# Side-chain requirements of a minibinder against a Planctomycetota 8-oxo-dGTP diphosphatase

A proline at the end of an arginine-bearing loop marks the site examined here on 8-oxo-dGTP diphosphatase from Planctomycetota. Variants of a 92-residue minibinder were each compared with the best design so far, the incumbent. All structures and binding outcomes described here came from computation, and none was measured.

Target sequence: MPNMNAGRTEQPNRTDKTPVTYGILGILQRDGRVLLIQRSRHVRVPLAWCFPGGTIEPGESQPDALVRELHEEVNLIVRPGRHLMTQTKHDGRLVLHCWSAEILDGDLRPNPQEVADLAWLTPAEVRSKAGVLPGTTDILDGIGL

Starting binder sequence: MSDEELAEEAWKEPIDEEDALKFYKERALDMSVEDFRRFARETVKPLIRELIAERLRELGLPDDNLDEIAELSHRLFLDYMLAARRAARAAQ

Co-folded model of the target and the binder:
């Protein structure tokens, strides 16, 4: 009788790729403005402006990552809203999930190791601002802002 | 959280390398050469160093030449971005 040592057929092509990185981005809106952060000098792509967010950890849900990252980066306690869009980059090796979030509490304050500055900007202001990561305006377009 | 722990967390953010490349090219074009050289040495080089150090730790490899590798890597970055700057200005 065959047992559990029967060989597993490895799926071709799936094991030859770089692991996928999953990220979360938070879209916070207030009075017709969205929150952007300026990346600190201590992180990759330093001093660029983008939406707050970060890496989704193994086993972490998207809403849990959203709550954790907004607390870590900008000291906010949020309620996850709804999933707005997903961007897939680098042939699927980078997947960014964009969610709305409702601010429940906290004093908006940058974590200086990750965030150098904060701004509430209208979508038009984001599109005209120097130093914004190009993907930021793609997200605005995708969510209809 | 210690400075070391904070640096490790900040370094792990997901990167869209195409957006990053565009951002750096725009900075190289908009700044003077002298300002961009300073940006590369004072801001980009320490980040390159931390990236390499983290990779060496993950692989269990020694870091004996970390400063030298970071210096060489940032000079290659600088050379590429200044060449791209020259090309962009020549196309005007």
């Amino acid at each position: 009788m065959p047992n559990m040592n029967a060989g597993r057929t490895e799926q071709p092509n799936r094991t030859d790729k770089t692991p996928v990185t999953y990220g979360i981005l938070g879209i916070l809106q207030r009075d017709g403005r969205v929150l952007l952060i300026q990346r600190s000098r201590h992180v990759r792509v330093p001093l660029a402006w983008c939406f707050p967010g970060g890496t989704i950890e193994p086993g972490e849900s998207q809403p849990d990552a959203l709550v954790r990252e907004l607390h870590e980066e900008v000291n906010l306690i949020v309620r996850p809203g709804r999933h707005l869009m997903t961007q897939t980059k680098h042939d699927g090796r980078l997947v960014l999930h964009c969610w709305s979030a409702e601010i429940l509490d906290g004093d908006l304050r940058p974590n200086p190791q990750e965030v150098a500055d904060l701004a509430w900007l209208t979508p038009a202001e984001v599109r005209s601002k120097a130093g914004v990561l190009p993907g930021t305006t793609d997200i605005l377009d995708g969510i209809g802002l | 959280m210690s400075d070391e722990e904070l640096a490790e967390e900040a370094w792990k953010e997901p990167i869209d390398e195409e957006d990053a490349l565009k951002f750096y090219k725009e900075r190289a074009l908009d700044m003077s050469v002298e300002d961009f050289r300073r940006f590369a040495r004072e801001t980009v080089k320490p980040l390159i160093r931390e990236l390499i150090a983290e990779r060496l730790r993950e692989l269990g490899l020694p870091d004996d030449n970390l400063d030298e590798i970071a210096e060489l890597s940032h000079r290659l970055f600088l050379d590429y971005m200044l060449a791209a700057r020259r090309a962009a200005r020549a196309a005007q």

## Trial 1. E17M+R27M

Binder Glu17, in a loop, grazed target His90, while Arg27 in helix 2 had no lasting contact. In predicted binding, E17M+R27M was a step backward from the starting design. The variant could not be placed reliably, and the sparse original contacts did not explain the loss.

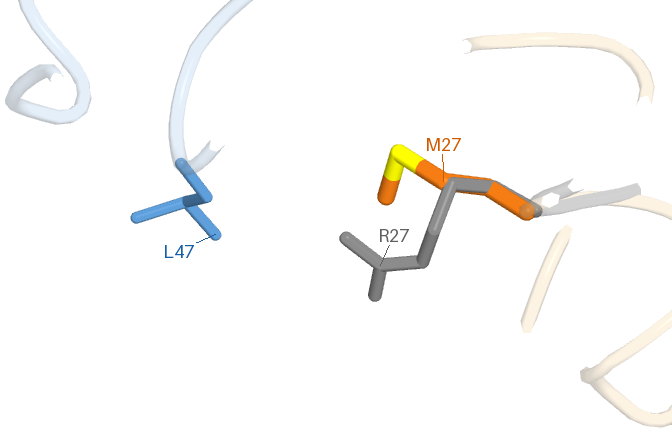
R27M is overlaid on the earlier pose near target Leu47, with the old side chain gray, the new one orange and the target blue. Only one of the repeated predictions is pictured each time, with dashes for its possible hydrogen bonds; a bond that most other predictions lack is treated as absent in the text.

## Trial 2. D19Y+L47D

Binder Asp19 in helix 2 lay against target Pro134 and hydrogen-bonded to the Gly135 backbone. Binder Leu47 in helix 3 rested on target His42, Val43 and Pro46. The computed binding call for D19Y+L47D was a large loss. No dependable pose emerged. Losing the hydrogen bond or charging a nonpolar contact could each have been responsible.

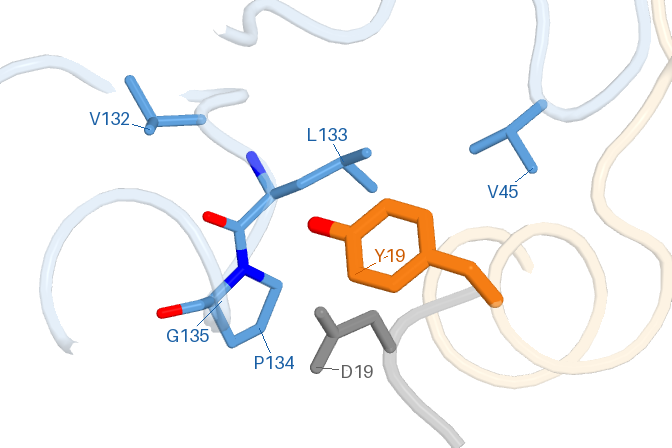
D19Y is overlaid on the earlier pose near target Pro134 and Gly135.

## Trial 3. E13S+T43V

Binder Glu13 in helix 1 formed a salt bridge with target Arg39, close to the like-charged Glu73 and Glu114. Binder Thr43 in helix 3 leaned on target Arg41 and Pro46. When E13S+T43V was evaluated, the result was predicted to bind far more loosely than the incumbent. Its placement was uncertain, and neither mutation could be singled out.

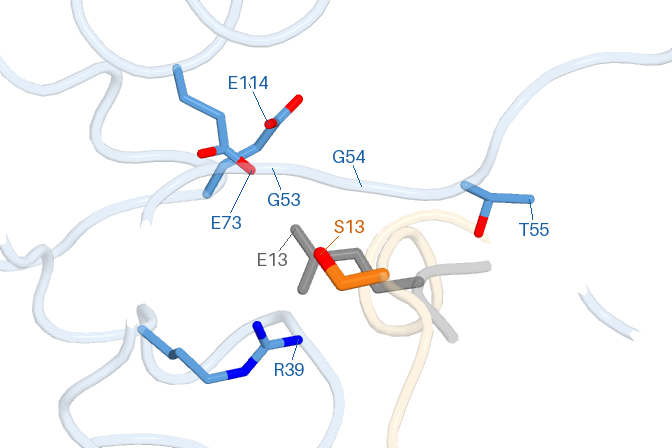
E13S is shown with target Arg39, Glu73 and Glu114.

## Trial 4. Y24E+T43W

Binder Tyr24 in helix 2 touched target Pro46, as did binder Thr43, which also met target Arg41. In modelled binding, Y24E+T43W was a long step backward. No trustworthy complex resulted. Either new charge or added bulk beside the proline may have been unfavorable.

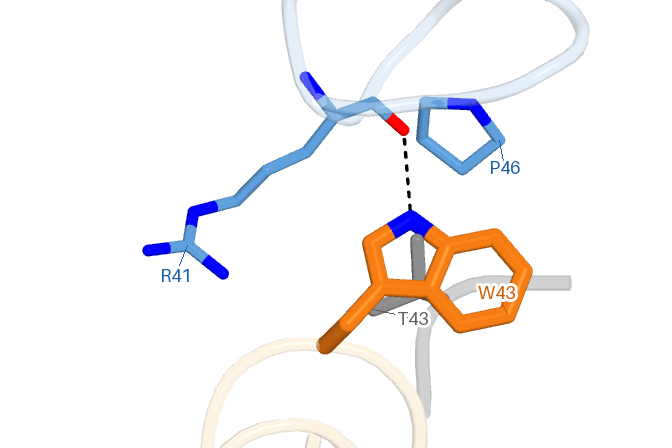
T43W is shown with target Arg41 and Pro46.

## Trial 5. E13T+R27M

Binder Glu13 paired with target Arg39, whereas binder Arg27 lacked a steady partner. The predicted call for E13T+R27M was a large loss. The pose was unresolved. Loss of the salt bridge would fit both this result and trial 3, although Glu13 was never mutated alone.

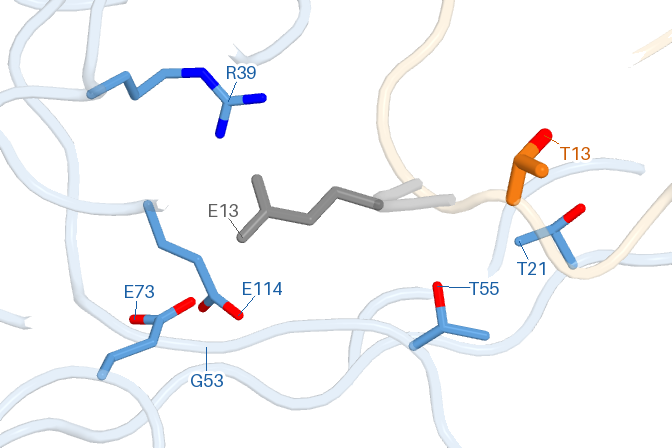
E13T is overlaid on the earlier pose near target Arg39, Glu73 and Glu114.

## Trial 6. T43N+L51W

In binder helix 3, Thr43 sat against target Arg41 and Pro46, and Leu51 brushed target Arg44. On evaluation, T43N+L51W gave a far tighter predicted binder, which became the incumbent.

Asn43 kept the Pro46 contact and hydrogen-bonded to Arg41, as an amide is well suited to do. Trp51 made no persistent contact, and binder Ala20 left target Val45. The new bond was a plausible contributor, but an indirect effect of the tryptophan could not be excluded.

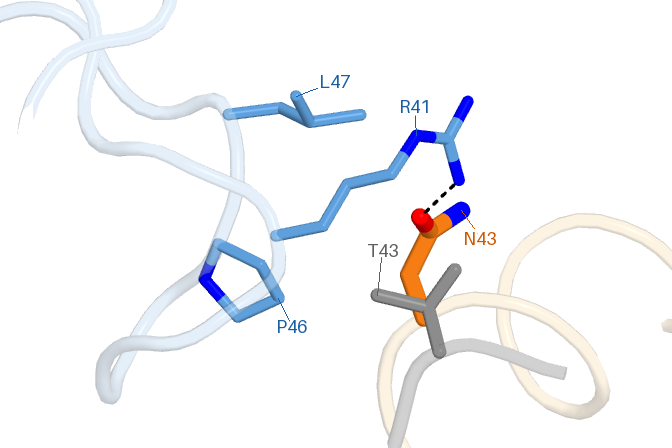
T43N is shown with target Arg41, Pro46 and Leu47.

## Trial 7. Y24M

Binder Tyr24 now rested on target Val45. In predicted binding, Y24M was a step backward from the incumbent. Methionine only skimmed target Val45 and Pro46, suggesting that a flexible chain covered this surface less well than the ring.

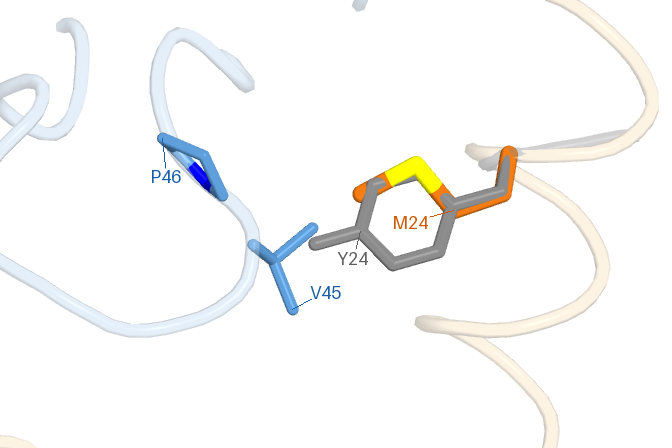
Y24M is shown with target Val45 and Pro46.

## Trial 8. D16L+D19L

Asp16, in the binder loop, formed a salt bridge with target Lys89 and a hydrogen bond with His90. Binder Asp19 still engaged target Pro134 and Gly135. The computed call for D16L+D19L was a large loss. The variant found no convincing position, perhaps because leucine side chains can supply neither kind of polar bond.

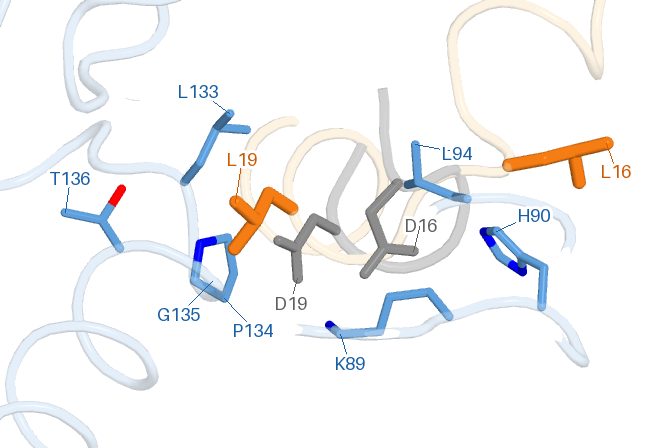
D16L+D19L is overlaid on the earlier pose near target Lys89, His90, Pro134 and Gly135.

## Trial 9. R27Y

In this incumbent, binder Arg27 lightly touched target Ala130 and Gly131. Evaluation of R27Y gave a much looser predicted binder. Tyr27 held no stable contact, but so small a change at the interface did not explain the size of the loss.

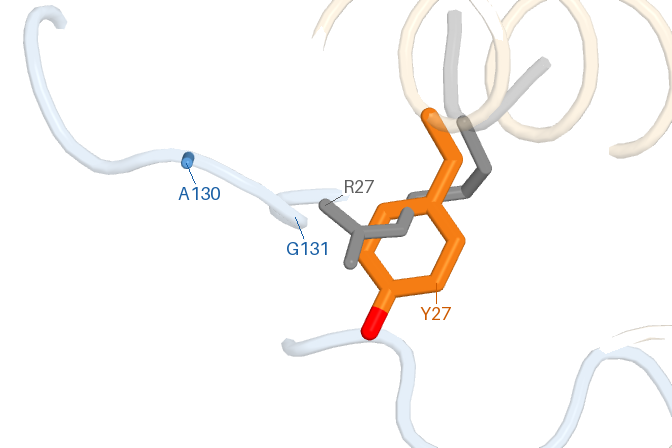
R27Y is shown with target Ala130 and Gly131.

## Trial 10. Y24V

This mutation replaced the binder's Tyr24 ring, which lay against target Val45. In modelled binding, Y24V was a major step backward. No reliable pose was obtained. Together with Y24M, this suggested that the position needed reach or aromatic surface beyond simple hydrophobicity.

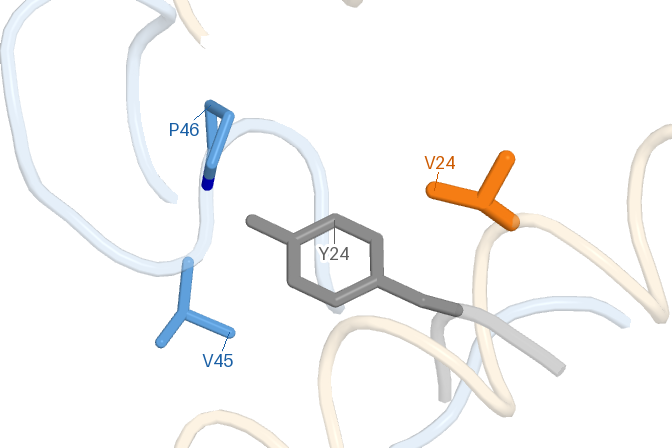
Y24V is shown with target Val45 and Pro46.

## Trial 11. F23W+E26R

In binder helix 2, Phe23 nestled among target Val45, Ala48, Gly131 and Leu133, while Glu26 grazed target Val132 and Pro134. The predicted call for F23W+E26R was a large loss. The complex was poorly defined. Tryptophan may have overfilled the nonpolar patch, although the charge reversal could also have mattered.

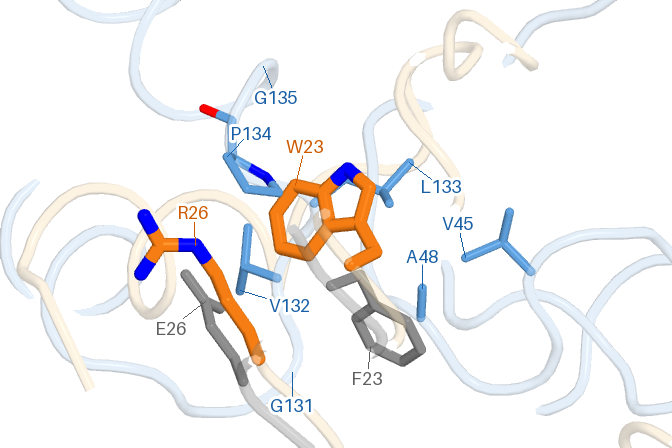
F23W+E26R is overlaid on the earlier pose near target Val45, Ala48, Leu133 and Pro134.

## Trial 12. K12L+N43F

Binder Lys12 in helix 1 made a backbone hydrogen bond to target Thr55, and binder Asn43 engaged target Arg41 and Pro46. When evaluated, K12L+N43F was predicted to bind about as tightly as the incumbent, which was retained.

Leu12 scarcely reached Thr55, while Phe43 lay against target Arg41, Pro46 and Leu47. Broader packing may have offset the lost hydrogen bonds, so the asparagine's bond appeared replaceable.

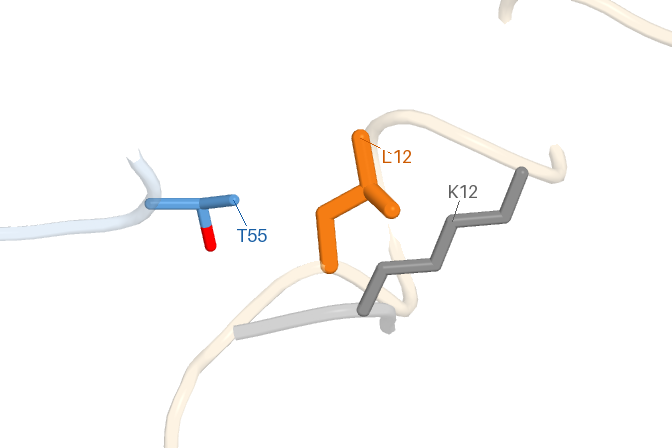
K12L is shown with target Thr55.

## Trial 13. F23M+N43W

Binder Phe23 occupied the patch around target Val45 and Leu133, and binder Asn43 bonded to target Arg41 beside Pro46. In predicted binding, F23M+N43W was a large step backward. Its position remained uncertain. The missing ring at position 23 or the bulk of Trp43, also present in trial 4, may have been responsible.

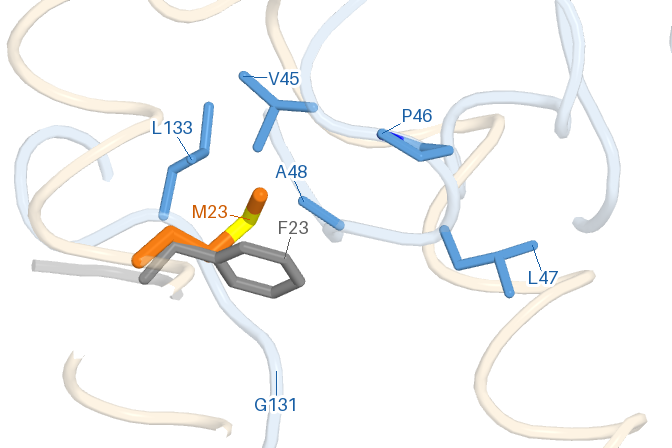
F23M is overlaid on the earlier pose near target Val45, Ala48, Gly131 and Leu133.

## Trial 14. E17D

In the incumbent, binder Glu17 formed a salt bridge with target Arg44 and met His90 through packing and a backbone hydrogen bond. The computed call for E17D was a gain, and the variant became the incumbent.

Asp17 kept the salt bridge and packing without the backbone bond, and the pose shifted. Binder Glu13 moved its salt bridge from target Arg39 to Arg44, and both Glu13 and binder Pro14 gained backbone hydrogen bonds to Arg44. Binder Trp11 lost contact with that arginine, and Pro14 with target Gly23. The shorter acid may have drawn this segment into a better arrangement around Arg44.

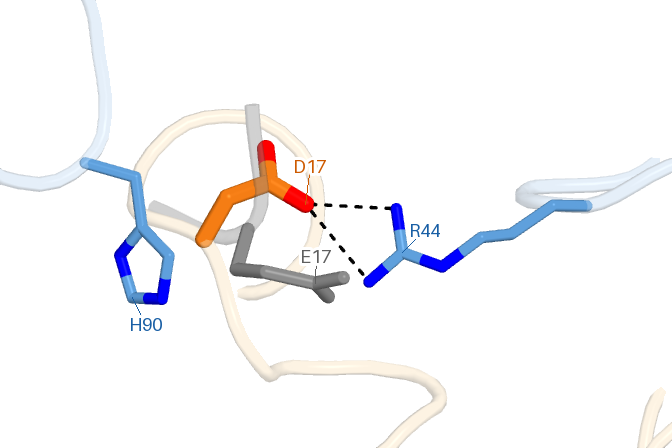
E17D is shown with target Arg44 and His90.

## Trial 15. L47Y

Binder Leu47 now sat against target His42 and Pro46. On evaluation, L47Y gave a looser predicted binder than the incumbent. Tyrosine met target Val43 and Arg44 instead, suggesting that the ring did not fit where leucine had lain.

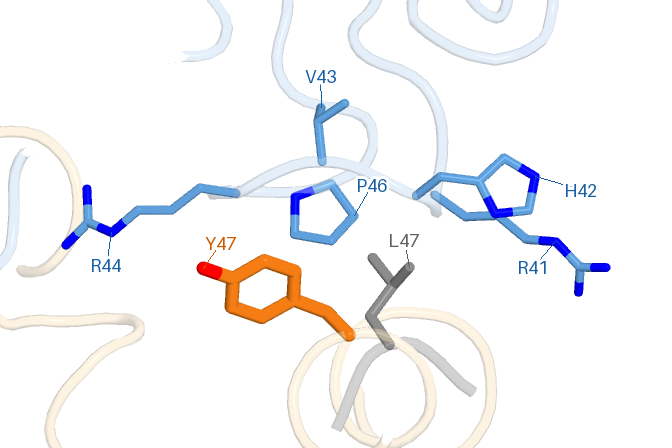
L47Y is shown with target His42, Val43, Arg44 and Pro46.

## Trial 16. L47M

Methionine replaced the same binder leucine beside target His42 and Pro46. In modelled binding, L47M was a step backward. Met47 also moved to target Val43 and Arg44, and binder Glu13 lost its salt bridge to Arg44. Both replacements pointed to a preference for leucine's compact, branched shape.

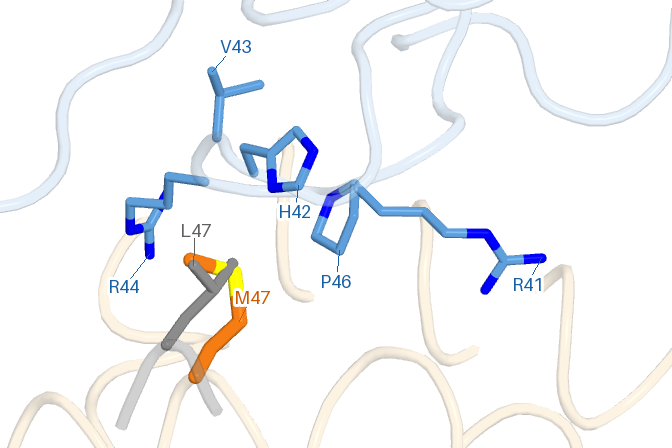
L47M is shown with target His42, Val43, Arg44 and Pro46.

## Trial 17. F39A+E42D

In binder helix 3, Phe39 brushed target Pro46 and Leu47, and Glu42 just reached target Arg41. The predicted call for F39A+E42D was a large loss. The variant could not be placed with confidence, which these marginal contacts did not explain. Weakened packing or helix stability within the binder was one possibility.

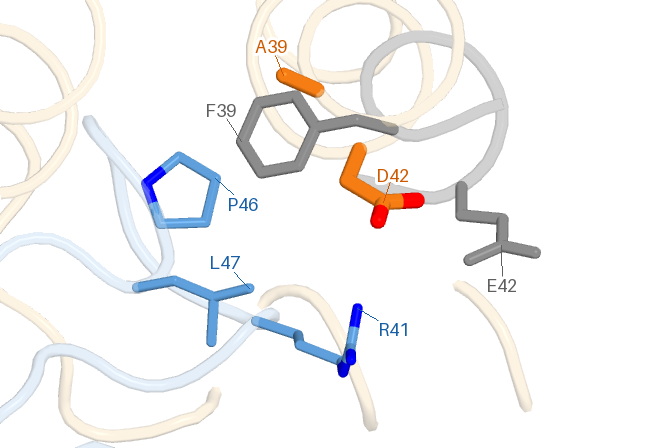
F39A+E42D is overlaid on the earlier pose near target Arg41, Pro46 and Leu47.

## The resulting design and its interface

The best design carried E17D+T43N+L51W and was predicted to bind far better than the start.

Final binder sequence: MSDEELAEEAWKEPIDDEDALKFYKERALDMSVEDFRRFARENVKPLIREWIAERLRELGLPDDNLDEIAELSHRLFLDYMLAARRAARAAQ

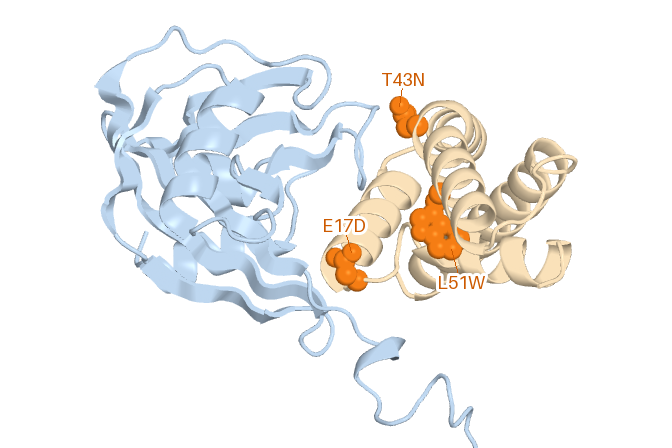
The final complex is shown with the target pale blue, the binder pale orange and the side chains that differ from the start as orange spheres.

The predictions favored an acidic binder segment facing the target's basic residues. Glu13 and Asp17 paired with target Arg44, supported by the binder's Pro14 backbone. Binder Asp16 engaged target His90 and Arg93, while binder Asp19 reached target Lys89 and Gly135 and, with binder Lys22, lay against target Pro134.

Alongside these, the predictions favored closely fitted side chains on the binder: Phe23 on the nonpolar patch, tyrosine at position 24, and leucine at position 47 against target His42 and Pro46. Position 43 accommodated asparagine or, in one paired variant, phenylalanine beside target Arg41 and Pro46.

Single mutations argued against methionine or valine at binder position 24, tyrosine at 27, and tyrosine or methionine at 47. With less certainty, because the mutations came in pairs, the predictions also disfavored removing the interface acids, replacing Phe23, placing tryptophan at 43, or shortening Phe39 and Glu42.